# Mutating a minibinder against a bacterial DUF3127 domain-containing protein

Target, a bacterial DUF3127 domain-containing protein: MEITGRLIKKLPQQSGTSTKGEWKKQEFIIETQENFPKKICMNVWGAEKVDELAGYGEGENLKISVNIESREFNQRWYTDVRAWKVERLSEGGQEQAKPRTAGQSEITDPFSSDGGEDDLPF

Starting binder: SEEEEELSLDELISQMFQIIYMFEDIKEALRSPGSGRKEELRREFEEAAAFYEPFKEQMREEAEEEGDEDPIEQLISLHDSLYDTVEDLLN

Folding the sequences together gives this model.
Amino acid sequence: MEITGRLIKKLPQQSGTSTKGEWKKQEFIIETQENFPKKICMNVWGAEKVDELAGYGEGENLKISVNIESREFNQRWYTDVRAWKVERLSEGGQEQAKPRTAGQSEITDPFSSDGGEDDLPF
Amino acid sequence: SEEEEELSLDELISQMFQIIYMFEDIKEALRSPGSGRKEELRREFEEAAAFYEPFKEQMREEAEEEGDEDPIEQLISLHDSLYDTVEDLLN
């Protein structure tokens, strides 16, 4: 499931160490782009995803892939909204749509996805 | 301003469900043929396990103080079963 909205707040990172290792998580708030905007508190798990989230600024429009699940326990419903992928929303007008290399048209979306550093450390 | 305040039992249950949902998703992903994400899923599992390790005892302590031990042991049992299943799939 995907949700689009504006990143309006990043809550403080949570981290710790136990006998099984280190952990990180972070919550953040997305505001939907509707006539009556709604705020959604989401979270990411893991040092890699927390560090990635740090690269987005408040006010940016994002597309977030989420897992949403609720379960009843002791007559109450417990809902989690966990983000597993966050993308900067395109502003439109992608230049690679021009006739750069029609030979690889199936991956003509940001040719940078095929560039030398698009899948490795920034 | 109670920055050192312990989490309520309700908050602990909510965090427990976050871990349960994550373990279920990892389990399903590990069972998918051709998934090339095993090392990523291992890291996610290990970080969630590291968070949860002290959390389980805190839940037991809070449940004992409030007299709600039976429902909490059911949650812990569910988590432990998922933990073992994911660990087996990773090994």
């Amino acid at each position: 499931m995907e949700i689009t909205g504006r990143l309006i707040k990043k809550l403080p990172q949570q981290s710790g160490t136990s006998t099984k290792g280190e952990w990180k998580k972070q919550e953040f708030i997305i505001e939907t782009q509707e006539n009556f905007p709604k705020k959604i508190c989401m979270n990411v798990w893991g040092a890699e995803k927390v560090d990635e989230l740090a690269g987005y600024g408040e006010g940016e429009n994002l597309k977030i892939s989420v897992n949403i699940e609720s379960r009843e326990f002791n007559q109450r419903w417990y809902t989690d909204v966990r983000a597993w992928k966050v993308e900067r929303l395109s502003e439109g007008g992608q230049e690679q749509a021009k006739p750069r290399t029609a030979g690889q048209s199936e991956i003509t979306d940001p040719f940078s996805s095929d560039g030398g550093e698009d899948d490795l450390p920034f | 301003s109670e920055e050192e305040e312990e989490l309520s039992l309700d908050e602990l249950i909510s965090q427990m469900f976050q871990i349960i949902y994550m373990f279920e998703d990892i389990k399903e992903a590990l069972r998918s043929p051709g998934s090339g994400r095993k090392e990523e899923l291992r890291r996610e599992f290990e970080e969630a396990a590291a968070f949860y390790e002290p959390f389980k005892e805190q839940m037991r302590e809070e449940a004992e103080e409030e007299g709600d031990e039976d429902p909490i042991e059911q949650l812990i049992s569910l988590h432990d079963s998922l933990y073992d299943t994911v660990e087996d799939l990773l090994n």

All structures and binding outcomes described here were computed, not measured.

## Step 1: F17I and A50Y

In the starting binder, the first reference, F17 of helix 1 lay against target R71, F73 and Y78. A50 of helix 2 nestled against target K20, G21 and W23, its backbone hydrogen-bonded to S18.

Predicted affinity after F17I and A50Y was greatly reduced. I17 kept the same neighbours, while Y50 lost target S18 and W23. Isoleucine may have filled the aromatic site less well than a flat ring, but the two effects were not separated.

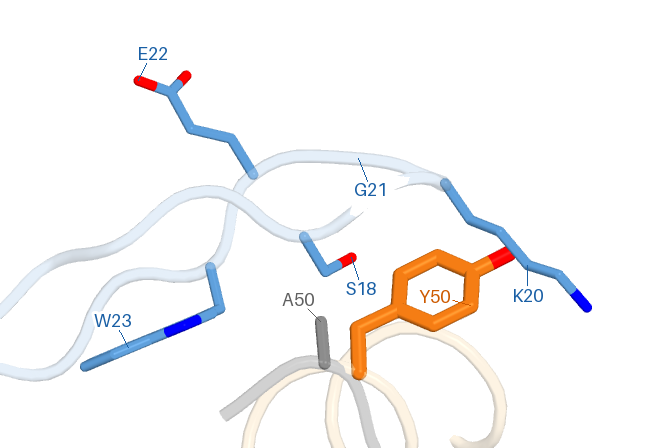
A50Y beside target S18, K20, G21, E22 and W23, with the old side chain gray, the new one orange and the target's residues blue. The close-ups each come from a single predicted structure, whose polar contacts are dashed; some don't hold up in repeat predictions, and the text doesn't count them.

## Step 2: F17L, E53R and I72V

Binder F17 shared target F73 with I72 of helix 3, and E53 of helix 2 touched target K20.

The variant was expected to bind far more weakly than the reference, and it could not be placed reliably. Smaller side chains around target F73, or an arginine facing K20, might have been responsible.

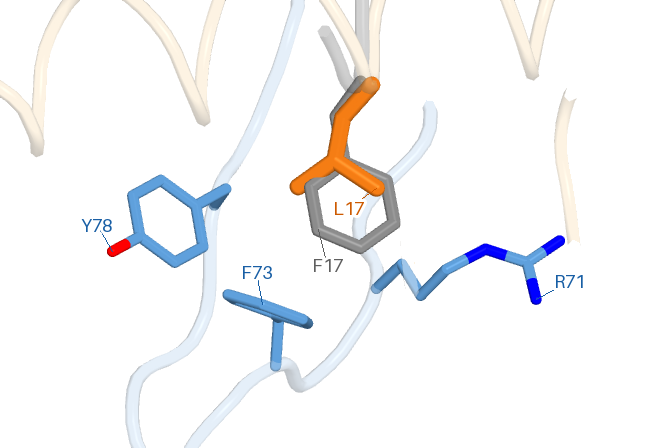
F17L with target R71, F73 and Y78.

## Step 3: D10I, S14R and D25S

All three mutations lay in helix 1. D10 formed a salt bridge with target R76 and a hydrogen bond with Y78, which S14 only grazed. D25 bonded to target N67 and R82 but sat near the like-charged E69.

The mutations were predicted to stabilize the complex, and the variant became the reference. I10 rested against target R76, R14 lay along Y78, and S25 hydrogen-bonded to R82. Binder Q15, Q18 and F51 also gained contacts. Added packing and relief of repulsion from E69 plausibly outweighed the lost salt bridges, although no single mutation could be credited.

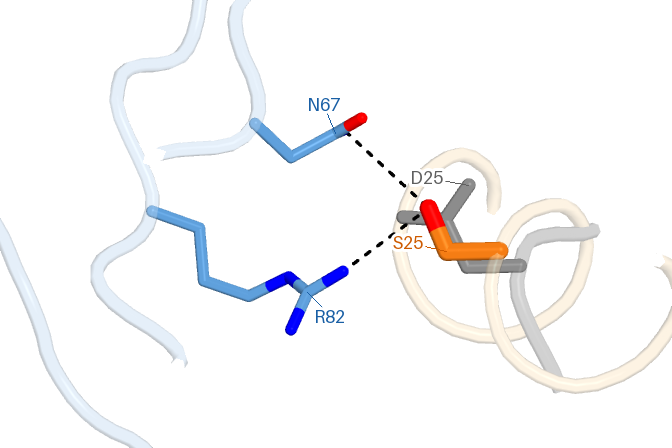
D25S with target N67 and R82.

## Step 4: R43Y and P54L

In helix 2, R43 formed a salt bridge with target E48, and P54 touched the target's loop at S18.

The pair seemed to hurt predicted binding badly, leaving no dependable model of the complex. Tyrosine could not supply the charge, and leucine may have altered the helix beside the loop, but the cause remained uncertain.

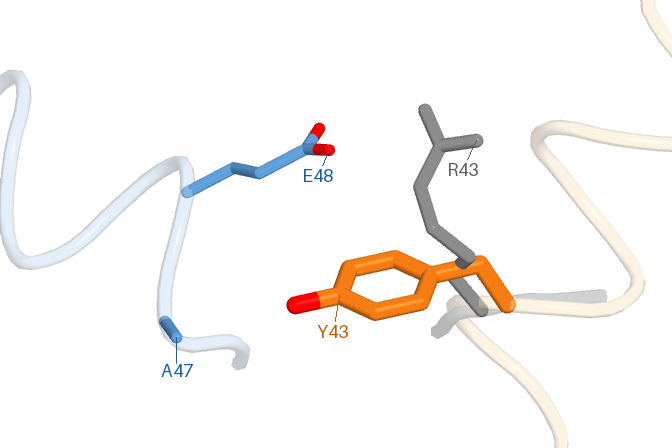
R43Y near target A47 and E48, with the variant laid onto the earlier design's pose.

## Step 5: I10Y and E46M

Binder I10 leaned on target R76, and E46 of helix 2 brushed target K20.

Computed affinity decreased relative to the reference. Y10 reached target Y78 as well as R76, and M46 stayed marginal. Elsewhere, binder R43 lost its salt bridge and E53 lost a contact with target S18. The local contacts offered no clear explanation.

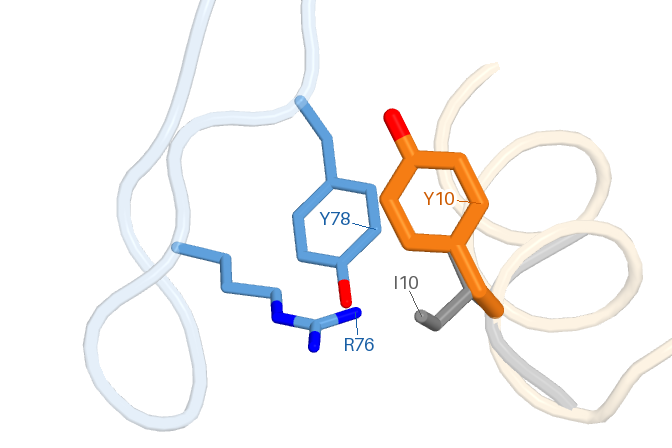
I10Y with target R76 and Y78.

## Step 6: Q15N and Y21F

In helix 1, Q15 hydrogen-bonded to target K25. Y21 lay across target E69, S70, R71 and D80 and hydrogen-bonded to the backbone of R71 and Y78.

Modelled affinity after Q15N and Y21F was sharply reduced. F21 kept the packing without the hydrogen bonds. N15 still reached target K25, but binder Q18 switched its hydrogen bond from D80 to K25, and helix 2 lost contacts with K20 and K24. The shorter amide may have strained the fit, though its share of the loss was unknown.

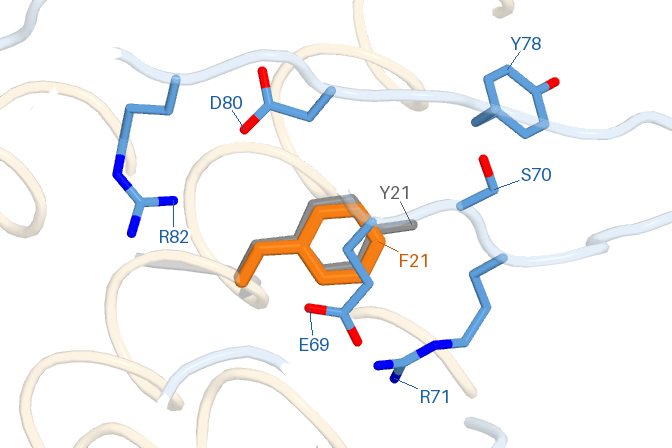
Y21F with target E69, S70, R71, Y78, D80 and R82, the old binder laid onto the new pose.

## Step 7: I19F and E47I

I19 of helix 1 touched target W45. E47 of helix 2 lay against target W23, G46 and A47 and hydrogen-bonded to the backbone of K24 and A47.

This variant was predicted to bind much more weakly than the reference, and its position on the target was unresolved. A phenylalanine crowding W45 was one possible cause.

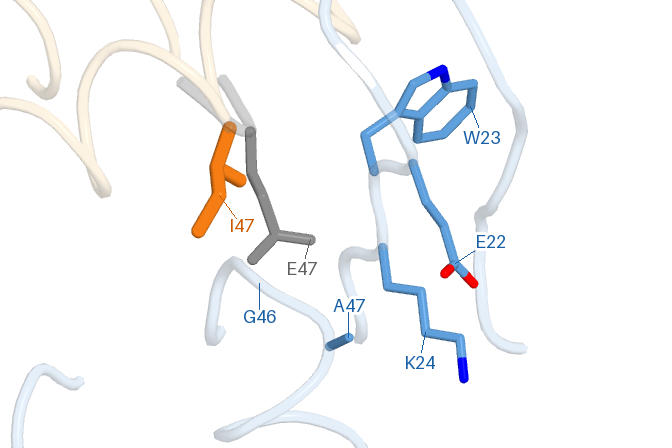
E47I with target E22, W23, K24, G46 and A47.

## Step 8: F17W, Q18Y and R43N

Binder F17 occupied the site at target R71, F73 and Y78. Its neighbour Q18 hydrogen-bonded to target D80, and R43 paired with target E48.

The mutations were computed to destabilize the complex severely, and no trustworthy arrangement emerged. Two adjacent, enlarged side chains may have held helix 1 away from the target's strands.

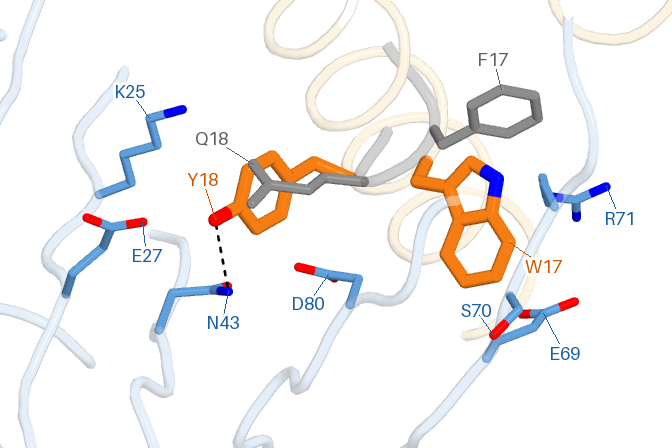
Q18Y and F17W with target K25, E27, N43, E69, S70, R71 and D80.

## Step 9: I10E, F17P and R43A

These mutations replaced the binder residues that met target R76, the F73 site and E48, respectively.

In the prediction they seemed very harmful to binding, with no reliable placement of the binder. Proline was the likeliest culprit, since it both removed the aromatic ring and interrupted the backbone hydrogen bonding of helix 1.

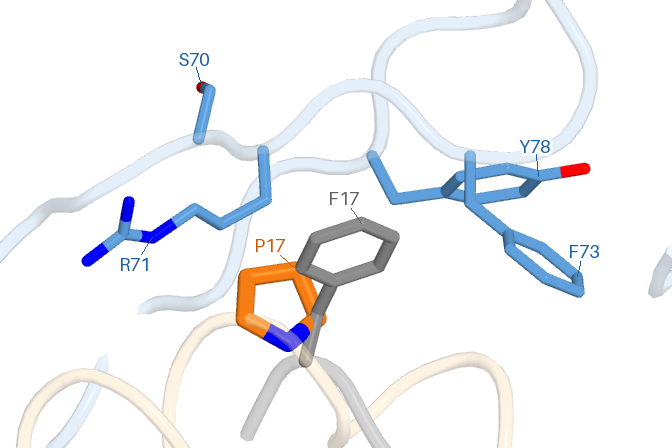
F17P with target S70, R71, F73 and Y78.

## Step 10: E44G and F51R

In helix 2, E44 formed a salt bridge with target K49, and F51 sat against target W23, K25 and W45.

Predicted affinity fell steeply from that of the reference. G44 made no lasting contact, and R51 kept the tryptophans but not K25, which binder Q15 also released. A positive charge probably suited this aromatic, lysine-edged site poorly, and glycine may have loosened the helix.

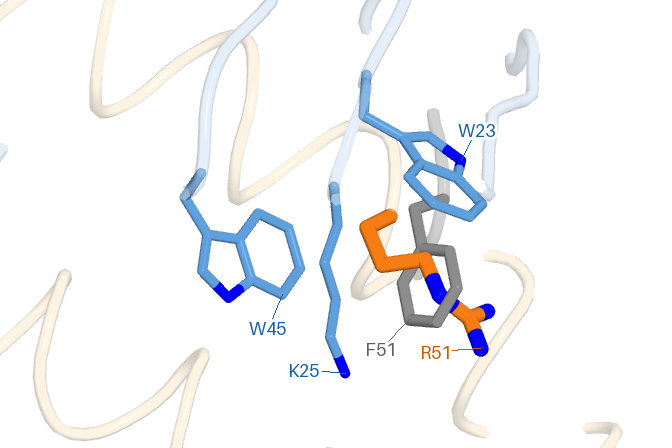
F51R with target W23, K25 and W45.

## Step 11: I10E and F51Y

Binder I10 made a nonpolar contact with target R76, and F51 met target W23, K25 and W45.

Computed affinity after I10E and F51Y was much reduced. E10 gained a salt bridge with R76, and Y51 a hydrogen bond with K25, but binder Q15 lost K25 and I19 lost W45. The new polar bonds may not have repaid the cost of shedding water and disturbing their neighbours.

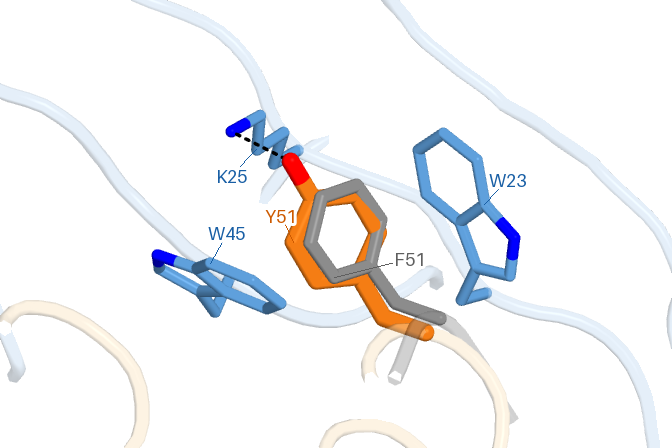
F51Y with target W23, K25 and W45.

## Step 12: I10E and Q15N

Here the binder's I10, beside target R76, was changed along with Q15, the hydrogen-bond partner of target K25.

The variant was expected to show far weaker binding than the reference. E10 again bridged to R76, while N15 scarcely reached K25. Binder Q18 bonded to that lysine instead, and I19 and F51 lost contacts with W45 and K25, respectively. As in step 6, glutamine's extra length appeared useful, though it was not tested alone.

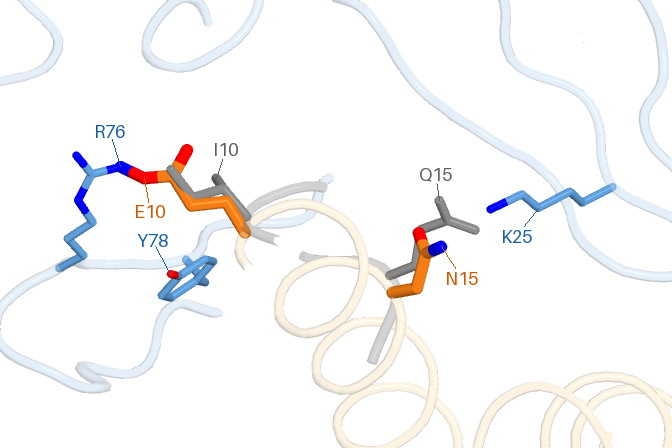
I10E and Q15N with target K25, R76 and Y78.

## Step 13: I19A, Y21F and R43A

Binder I19 touched target W45, Y21 spanned the target's strands around R71 and D80, and R43 paired with target E48.

The mutations were predicted to destabilize the complex. A19 hardly reached W45, A43 had no steady partner, and F21 kept its packing without the backbone hydrogen bonds. Taken with step 7, this suggested that a medium-sized side chain suited position 19.

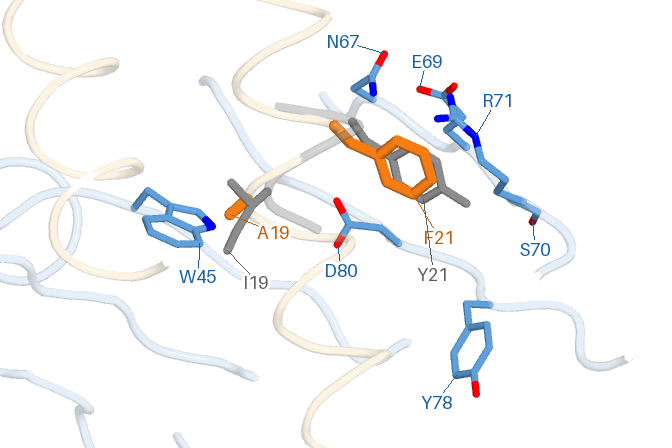
Y21F and I19A with target W45, N67, E69, S70, R71, Y78 and D80.

## Step 14: Y21F and E47I

Both original residues combined packing with hydrogen bonds to the target's backbone, Y21 at R71 and Y78, and E47 at K24 and A47.

The pair seemed to help predicted binding, and the variant became the reference. Those hydrogen bonds disappeared, as did binder R43's salt bridge, but F21 kept its packing and I47 lay against target W23 and G46. Binder Q18 gained a hydrogen bond to K25, and A50 reached E22. Nonpolar side chains may have been cheaper to bury here. The result also cast suspicion on the accompanying mutations in steps 6, 7 and 13.

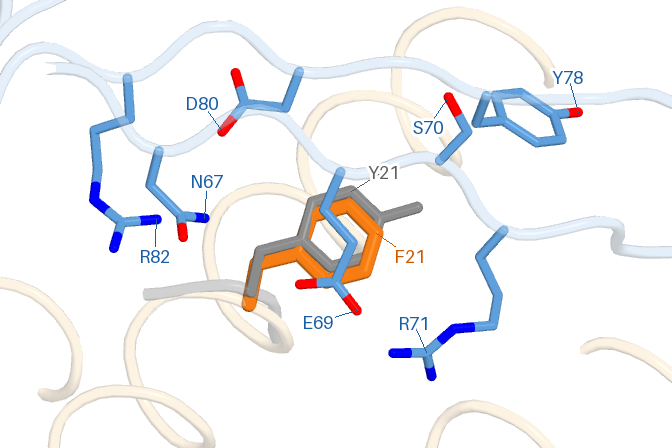
Y21F with target N67, E69, S70, R71, Y78, D80 and R82.

## Step 15: A29G and E57V

Neither A29 of helix 1 nor E57 of helix 2 had a lasting contact with the target.

Modelled affinity was maintained at about the level of the reference, which was kept. G29 and V57 likewise stayed clear of the target, which probably explained the tolerance.

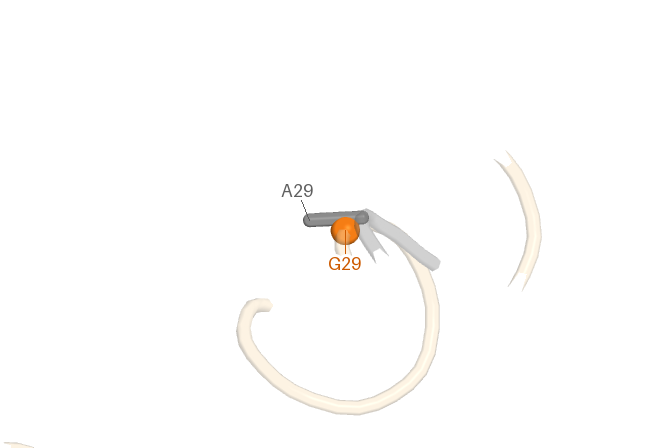
A29G, with no target residue close enough to be drawn.

## Step 16: I47Q and A50Y

Binder I47 touched target W23 and G46, while A50 lay against target K20 through W23 and hydrogen-bonded to S18 through its backbone.

Predicted affinity after I47Q and A50Y was essentially unchanged, and the reference was kept. Q47 hydrogen-bonded to the backbone of target E22, K24 and A47, and binder E40 and R43 regained salt bridges. Y50 lost S18 and E22, and binder E53, P54 and Y83 lost their loop contacts. Gains and losses may have cancelled. The tolerance of Y50 here pointed toward F17I as the problem in step 1.

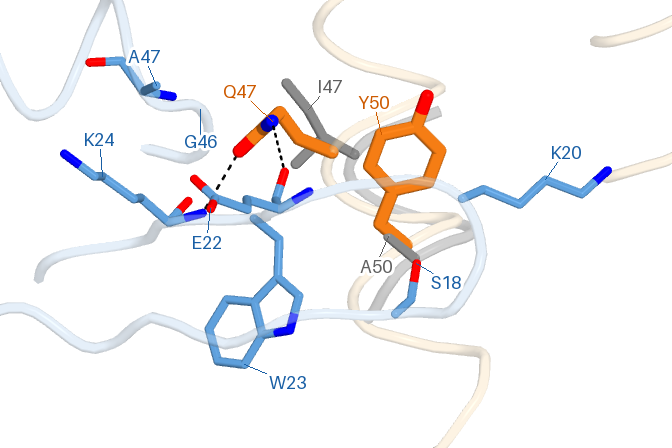
A50Y and I47Q with target S18, K20, E22, W23, K24, G46 and A47.

## The resulting design

The best design came from step 14 and carried D10I, S14R, Y21F, D25S and E47I. Its interface was modelled with confidence, and it was predicted to bind far better than the starting binder.

Final binder: SEEEEELSLIELIRQMFQIIFMFESIKEALRSPGSGRKEELRREFEIAAAFYEPFKEQMREEAEEEGDEDPIEQLISLHDSLYDTVEDLLN

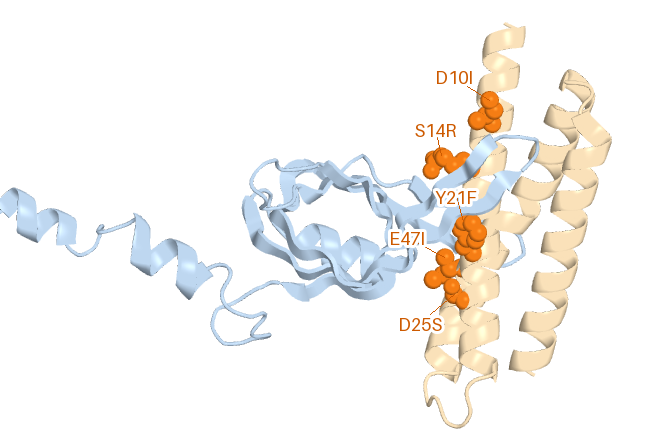
The whole final complex, with the target pale blue, the binder pale orange and the side chains that differ from the start as orange spheres.

## What the target wants from a binder

The predictions favored nonpolar coverage of two aromatic patches, although mutations always came in groups, so each preference is an inference. Target F73 and Y78 were covered by binder I13 and F17, with P71, I72 and L75 also meeting F73. Every variant that replaced F17 fared far worse. Target W23 and W45 were covered by binder I19, M22, I47, A50 and F51, with isoleucine favored at 19 and phenylalanine at 51. Position 21 needed no hydroxyl on its ring when paired with I47, and position 47 also accepted glutamine alongside Y50.

Around these patches, the favored design placed I10 against target R76, R14 on Y78 and E27, Q15 and Q18 at K25, a neutral S25 at R82, and E44 opposite K49. The predictions argued against shortening Q15, enlarging positions 17 to 19, putting proline in the middle of helix 1, or adding charge or a hydroxyl at 51. They did not reward polar bonds for their own sake: every variant with glutamate at position 10 fared far worse, while both improvements gave up salt bridges or hydrogen bonds.